Biochemist: The target is an Hpt domain-containing protein from Polaromonas.

Target sequence: MSRSRLELLQFMEAQRADYRRTLPEKMTQIEALWHDAQQAGEAPDKLGALERLAHSLHGTAGTYGFRDLSHAGHALELAVRALMDAGAAPTGAQQLQITQAINAVRLSLPSQSPLTLP

Starting binder: MSEEEKKVNKTLELLIMFAVEMAIMQLKEDKELTLENLREKLKEVFKNLVDGKELPSEALYEKLKKVDPEEVFEEFKEYLKEAVEEFEEEEAKQ

Structure prediction before any mutation:
């Protein structure tokens, strides 16, 4: 039993490490989608993609045990959804809310340097 | 059974146990750890694992897609009950 528990814990650490390595690209995608959503003619598609990415981040970060990141993803998801539901160009307050949520995601990213040793 | 099939099946077993532990952890952190919430959280966790596409092999993905979260809940039900009881005891001490 304790050997099986150790094997599980090692597997869990490996899964979290692999997931952690995907996060810089996800962060880049979030920033690009928000930038593009503010361009004329692209907002509905880009907001939809941003909302789906934030939703996925909320779920996957939570599943892999990154609680702060999961909560930040959820806050972003809700802010984007509120803007989509309004059906209009973002107000200054909505822009600030989304920018603050994106900053919270950025600040919640776990360390990217679990050093791989020989 | 081939050596590669044995490795994939072992990894699947670990991934199922991982999903169970992560469902418990998430509900514990949110102070919502109940059997009913675990049943629903397991569905969510397995969906996120499949949709996230972070797994190392297609063979593993194909096997994971066939896992029924309701069957996992029933298989682990006694373990899940123990986790809920431990959580309730710890909350009562607070």
């Amino acid at each position: 039993m304790s050997r099986s528990r150790l094997e599980l814990l090692q597997f869990m650490e490996a899964q979290r490490a692999d997931y952690r390595r995907t996060l810089p690209e996800k962060m880049t995608q979030i920033e690009a989608l928000w930038h593009d959503a503010q361009q004329a003619g692209e907002a509905p598609d880009k907001l939809g993609a941003l909302e789906r990415l934030a939703h996925s981040l909320h779920g996957t970060a939570g599943t892999y045990g990154f609680r702060d990141l999961s909560h930040a993803g959820h806050a972003l998801e809700l802010a984007v959804r509120a803007l989509m539901d309004a059906g209009a160009a973002p107000t200054g307050a909505q822009q600030l809310q989304i920018t603050q949520a994106i900053n919270a995601v950025r600040l919640s990213l776990p360390s990217q340097s679990p050093l791989t040793l020989p | 059974m081939s050596e590669e099939e044995k490795k994939v099946n072992k990894t699947l077993e670990l991934l199922i146990m991982f999903a169970v532990e992560m469902a418990i952890m998430q509900l514990k952190e949110d102070k919502e750890l109940t059997l009913e919430n675990l049943r629903e959280k397991l569905k969510e966790v397995f969906k996120n694992l499949v949709d996230g596409k972070e797994l190392p092999s297609e063979a593993l993905y194909e096997k994971l897609k066939k896992v029924d979260p309701e069957e996992v809940f029933e298989e682990f039900k006694e373990y899940l009950k123990e986790a809920v009881e431990e959580f309730e005891e710890e909350e009562a001490k607070q």

Structural biologist: The structures and binding effects are all computed rather than measured, and may be mistaken.

Biochemist: Would E21I with N48L be a step backward for this binder?

Structural biologist: Yes, predicted binding worsens sharply. The binder's E21, in helix 1, forms a salt bridge with target R5 and rests against M12. Its N48, in helix 2, hydrogen-bonds to the target's T63 and G59 backbone. Hydrocarbon side chains can make none of those polar bonds, and the candidate finds no reliable binding position.

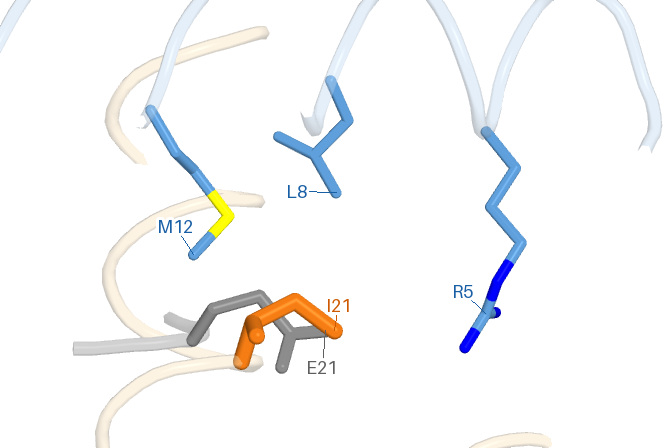
E21I beside target R5, L8 and M12, with the old side chain gray, the new one orange and the target's residues blue. Each close-up shows one of several predicted models, with close polar atoms joined by dashes; the text goes by what most predictions agree on, which may be fewer bonds.

Biochemist: Does K10E with Q26K improve binding, or is it a liability?

Structural biologist: It's predicted to be a serious liability, with no dependable placement on the target. In helix 1, the binder's K10 pairs with target E7, so glutamate there could turn attraction into repulsion. The binder also gives up Q26, which hydrogen-bonds to the backbone of target G62. Either change could be responsible.

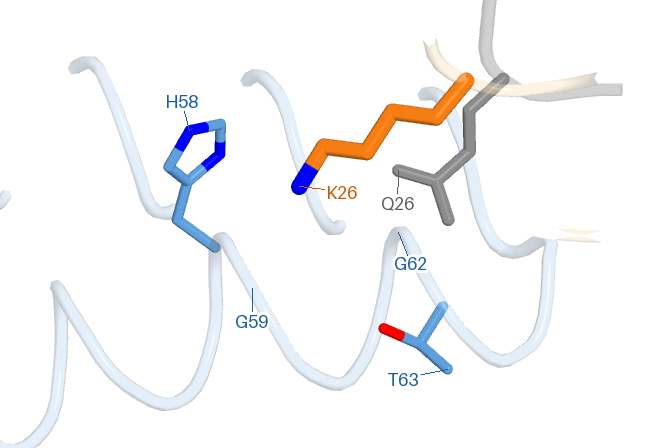
Q26K near target H58, G59, G62 and T63.

Biochemist: Would the binder bind better or worse after E21H and Y79W?

Structural biologist: Much worse, in the model. The binder's H21 still meets target M12, but the salt bridge to R5 is gone, as histidine offers no negative charge. In helix 4, binder Y79 only grazes R5, and tryptophan makes no lasting contact. I suspect the lost bridge, though the pair can't be separated.

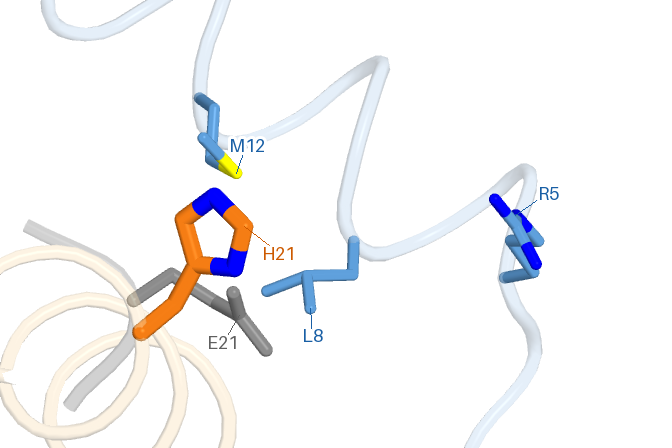
E21H near target R5, L8 and M12.

Biochemist: Would E54D set the binder back?

Structural biologist: Yes, binding is expected to weaken. The binder's loop residue E54 lies against target Y19 and forms a salt bridge with K26. Aspartate has the same charge but is a carbon shorter, and holds neither contact. The starting design remains the baseline.

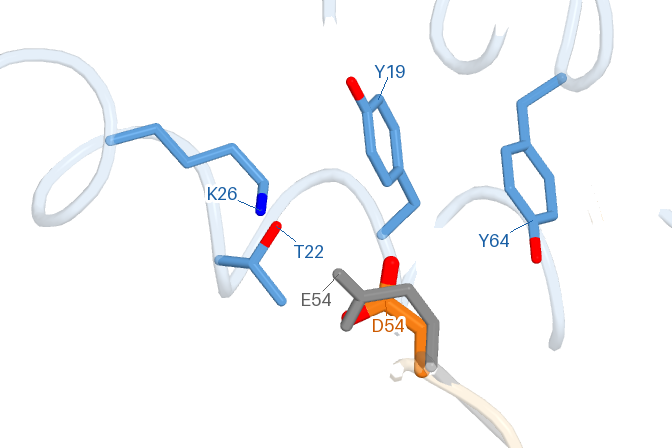
E54D near target Y19, T22, K26 and Y64.

Biochemist: Do K53E and P56K help or hurt?

Structural biologist: They improve predicted binding, and this candidate becomes the baseline. Neither loop position touches the target steadily before or after, so contacts don't explain it. Moving the charges or removing a rigid proline might change how the binder's loop sits.

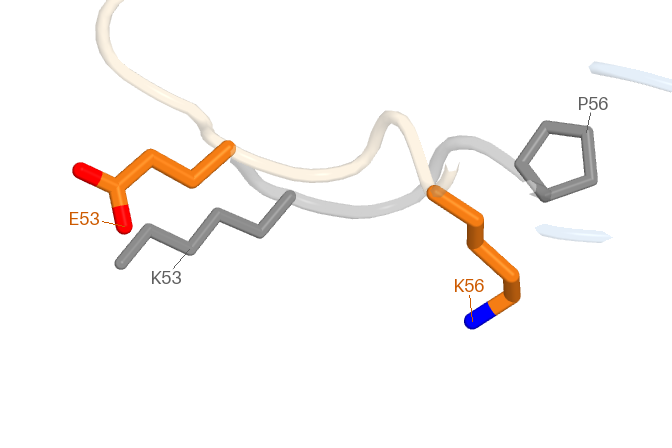
K53E and P56K, with no target residue close enough to be drawn.

Biochemist: Is binding stronger or weaker after M17S and E29P?

Structural biologist: Far weaker, by prediction. In helix 1, the binder's S17 still meets target L8, but offers less nonpolar surface than methionine. P29 stays against target R67 yet lacks the backbone hydrogen bond E29 makes there, and proline may strain the helix. A new salt bridge from binder E53 to target K26 doesn't make up for it.

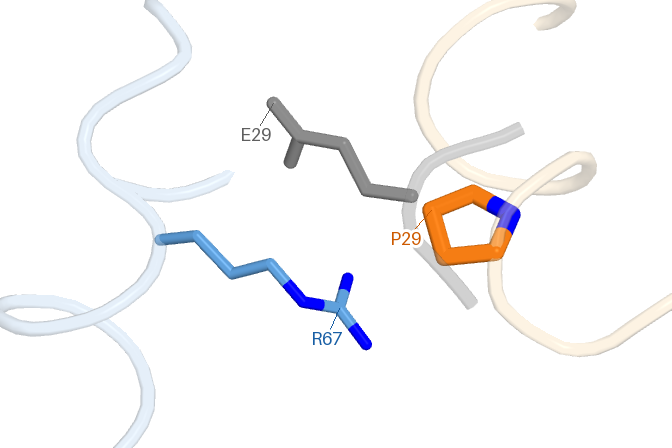
E29P beside target R67.

Biochemist: Would L15A with N48D be a step backward?

Structural biologist: Yes, a large one in the model. The binder's A15, in helix 1, still touches target F11, with less surface than leucine. D48 hydrogen-bonds to target T63 but loses the bond to the G59 backbone, plausibly because aspartate has no side-chain donor. Elsewhere, binder K56 gains a salt bridge to target D18, while binder E29 no longer nestles against R67.

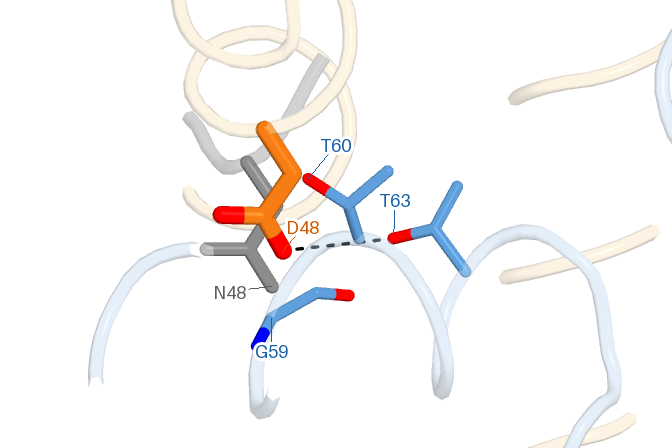
N48D near target G59, T60 and T63.

Biochemist: Does N48S with E54A improve binding, or is it a liability?

Structural biologist: It's a predicted improvement, and both substitutions enter the baseline. The binder's S48 keeps the hydrogen bond to the target's G59 backbone, adds one to T63 and sits against T60 and T63. A54 gives up target Y64 and the K26 salt bridge but stays on Y19. Since D54 loses Y19, that ring may matter more than the bridge. Binder K56 now pairs with target D18, although positively charged R21 is close by.

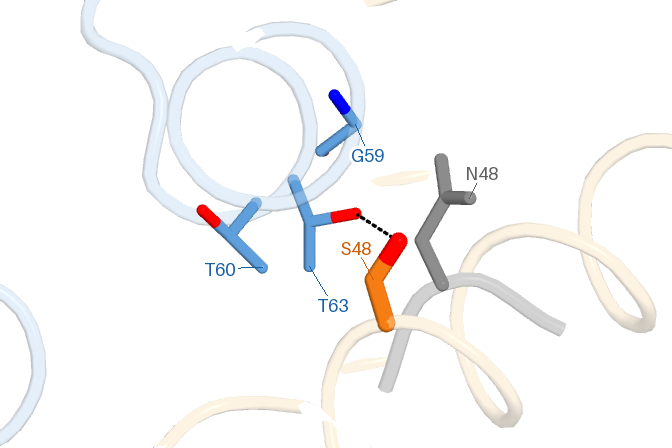
N48S near target G59, T60 and T63.

Biochemist: Would the binder do better or worse with L14F and V45A?

Structural biologist: Much worse, apparently; the model can't place it convincingly. The binder's L14, in helix 1, fits among target E7, L8 and F11, where a rigid ring may be too bulky. Its V45, in helix 2, leans on target T63, which alanine might not reach.

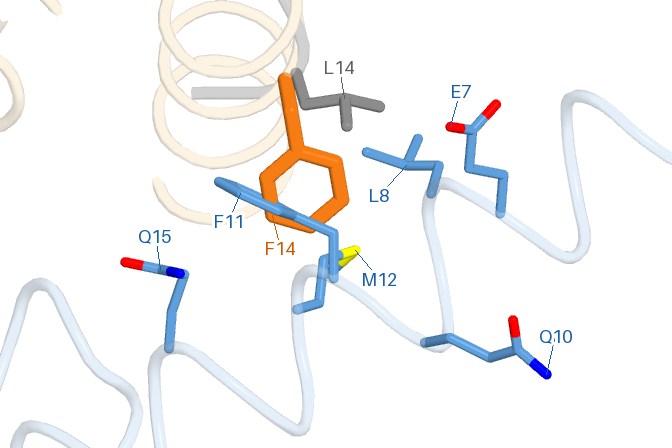
L14F, with the candidate laid onto the baseline's pose, near target E7, L8, Q10, F11, M12 and Q15.

Biochemist: Would S48N with K56D cost the binder anything?

Structural biologist: No, the prediction is more like standing still, so the baseline stays. The binder's N48 keeps serine's hydrogen bonds and also lies against target G59. D56 loses the salt bridge to target D18, along with the like-charge encounter with R21, and binder A54 picks up contact with D18. A gain and a loss could be cancelling.

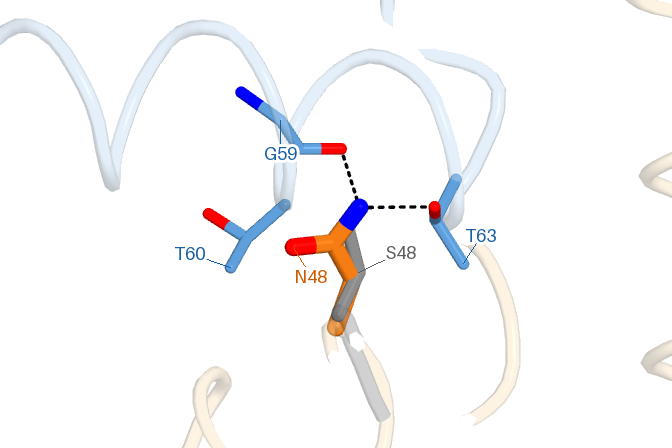
S48N near target G59, T60 and T63.

Biochemist: Are T11V and L15V an asset or a liability?

Structural biologist: A major liability, as computed. Both helix 1 positions still touch target F11, but binder F18 leaves target Q15, binder Q26 leaves G62 and binder S48 leaves T60, while binder A54 gains Y64. Valine is shorter than leucine and less comfortable in a helix, so the binder may sit differently.

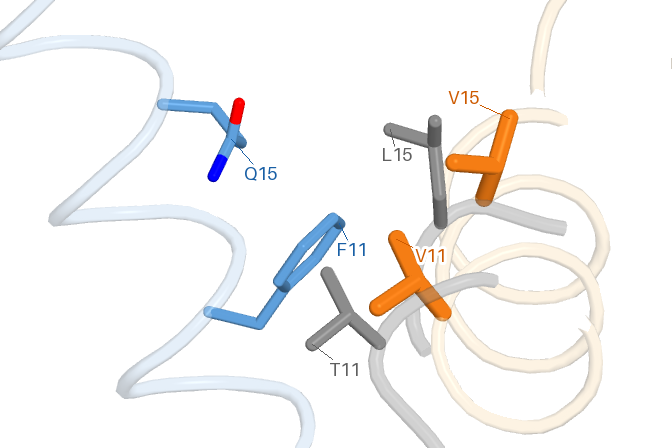
L15V and T11V near target F11 and Q15.

Biochemist: Is binding better or worse after Q26S and K56Y?

Structural biologist: Predicted to be far worse. The binder's S26, probably too short, loses glutamine's hold on target G62. Y56 trades the salt bridge with target D18 for a faint brush with Q15 and Y64. Binder S48 and A54 also slip off target T60 and Y19, respectively.

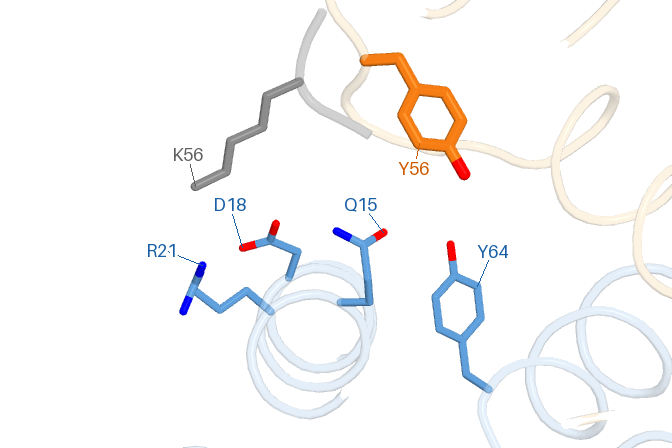
K56Y near target Q15, D18, R21 and Y64.

Biochemist: Would L15P with E53H be a step backward?

Structural biologist: Yes, modelled binding falls steeply, and no trustworthy complex emerges. The binder's E53 only skims target T22 and K26, whereas L15 rests on F11. Proline in mid-helix removes a backbone hydrogen bond and tends to cause a kink, making it the likelier cause.

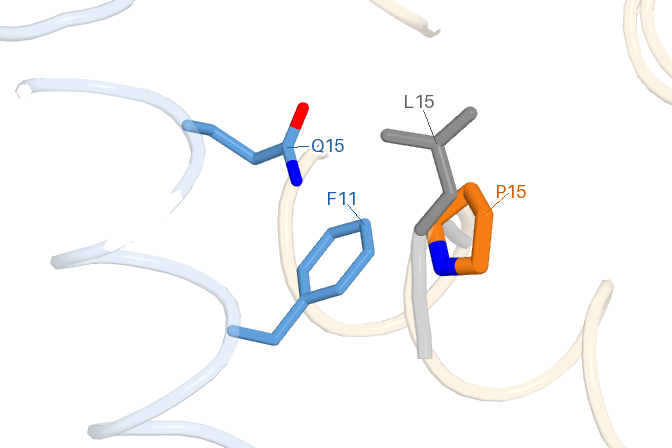
L15P near target F11 and Q15.

Biochemist: Does L15A with K56Q help or hinder?

Structural biologist: It hinders predicted binding severely. The binder's A15 again touches target F11, neutral Q56 loses the bridge to D18, and binder S48 leaves T60. Every candidate replacing L15 so far fares badly, suggesting that leucine's bulk matters, though each carries another substitution.

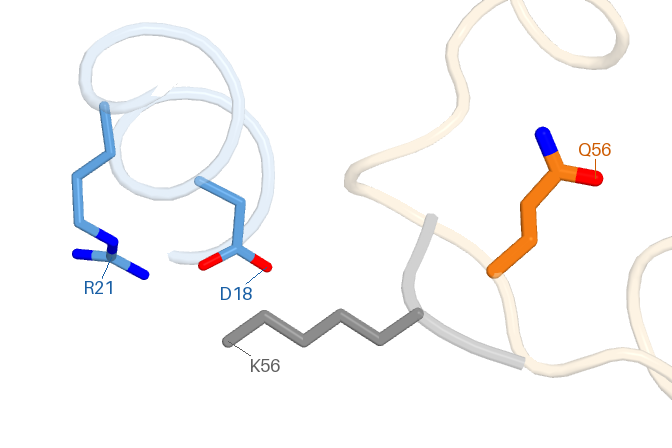
K56Q near target D18 and R21.

Biochemist: Would the binder bind better or worse after S48N alone?

Structural biologist: Better, by prediction, and this becomes the baseline. The binder's N48 keeps the hydrogen bonds to target G59 and T63, and its longer side chain lies against G59 as well as T60 and T63. Binder G52 gains a backbone hydrogen bond to target K26, and binder A54 reaches D18. This implies that K56D offsets the benefit in the earlier pairing. With asparagine restored, it also singles out E54A as the helpful partner of N48S.

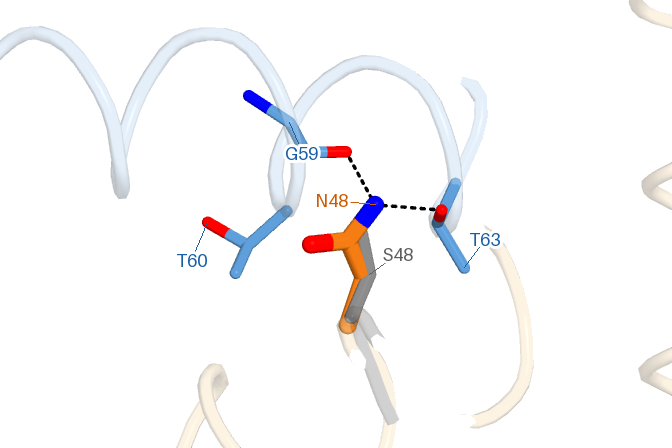
S48N near target G59, T60 and T63.

Biochemist: Would E21G with L49G set the binder back?

Structural biologist: Yes, drastically in the prediction, which settles on no clear binding position. Glycine strips away the side chain of binder E21, which meets target R5 and M12, and that of binder L49, which covers T63 and Y64. Its flexibility may also loosen helices 1 and 2.

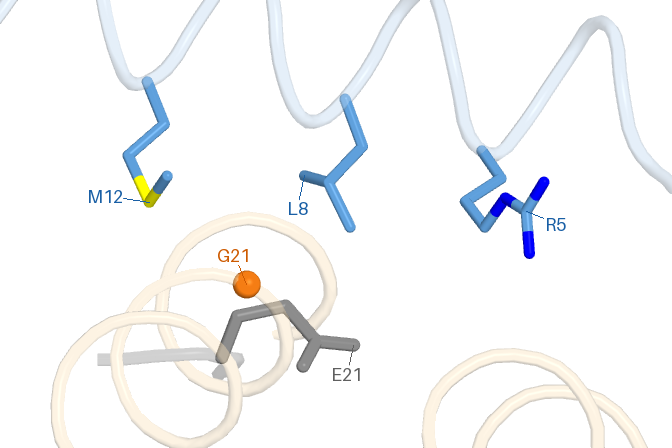
E21G near target R5, L8 and M12.

Biochemist: Does M22N improve binding, or is it a liability?

Structural biologist: It's a large predicted liability. The binder's M22, in helix 1, lies against the ring of target Y64. Asparagine instead touches target T63 and hydrogen-bonds to its backbone, while binder V45 loses T63. The new bond apparently can't repay the lost nonpolar contact.

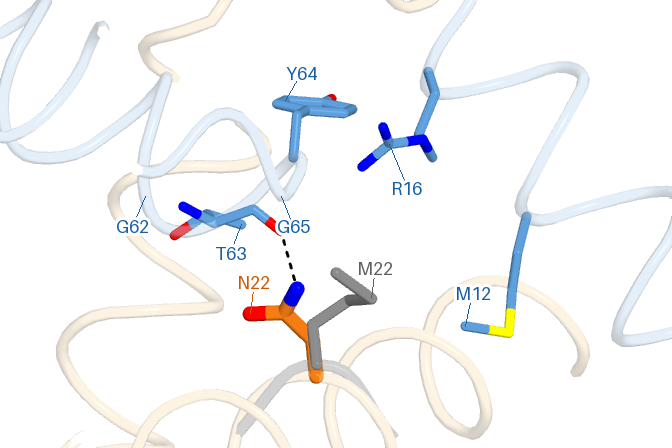
M22N near target M12, R16, G62, T63, Y64 and G65.

Biochemist: Which design comes out best overall?

Structural biologist: The baseline carrying K53E, E54A and P56K, with position 48 back at asparagine. It is predicted to bind far better than the starting design, with a confidently modelled interface.

Final binder: MSEEEKKVNKTLELLIMFAVEMAIMQLKEDKELTLENLREKLKEVFKNLVDGEALKSEALYEKLKKVDPEEVFEEFKEYLKEAVEEFEEEEAKQ

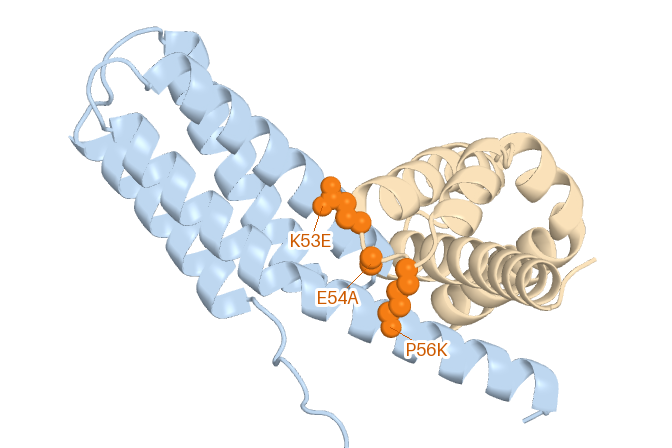
The whole final complex, with the target pale blue, the binder pale orange and the side chains that differ from the start as orange spheres.

Biochemist: What does this target want from a binder?

Structural biologist: The predictions favor nonpolar cover for the target's L8, F11, M12 and Y64, supplied by binder L14, L15, M17, F18, M22 and L49, with T11 on F11 and V45 on T63. Binder position 48 does best as asparagine, which can hydrogen-bond to both the G59 backbone and T63. Around that core, binder K10 pairs with target E7, E21 with R5, and E29 and D30 with R67. In the loop, the predictions favor a small alanine at 54 against target Y19 and lysine at 56 opposite D18.

The clearest things to avoid are a short polar residue at binder position 22 and aspartate at 54 or 56. On the less certain evidence of paired substitutions, the predictions also argue against shrinking L15, enlarging L14, replacing Q26, removing the charge at 21, and putting proline or glycine into the contact helices.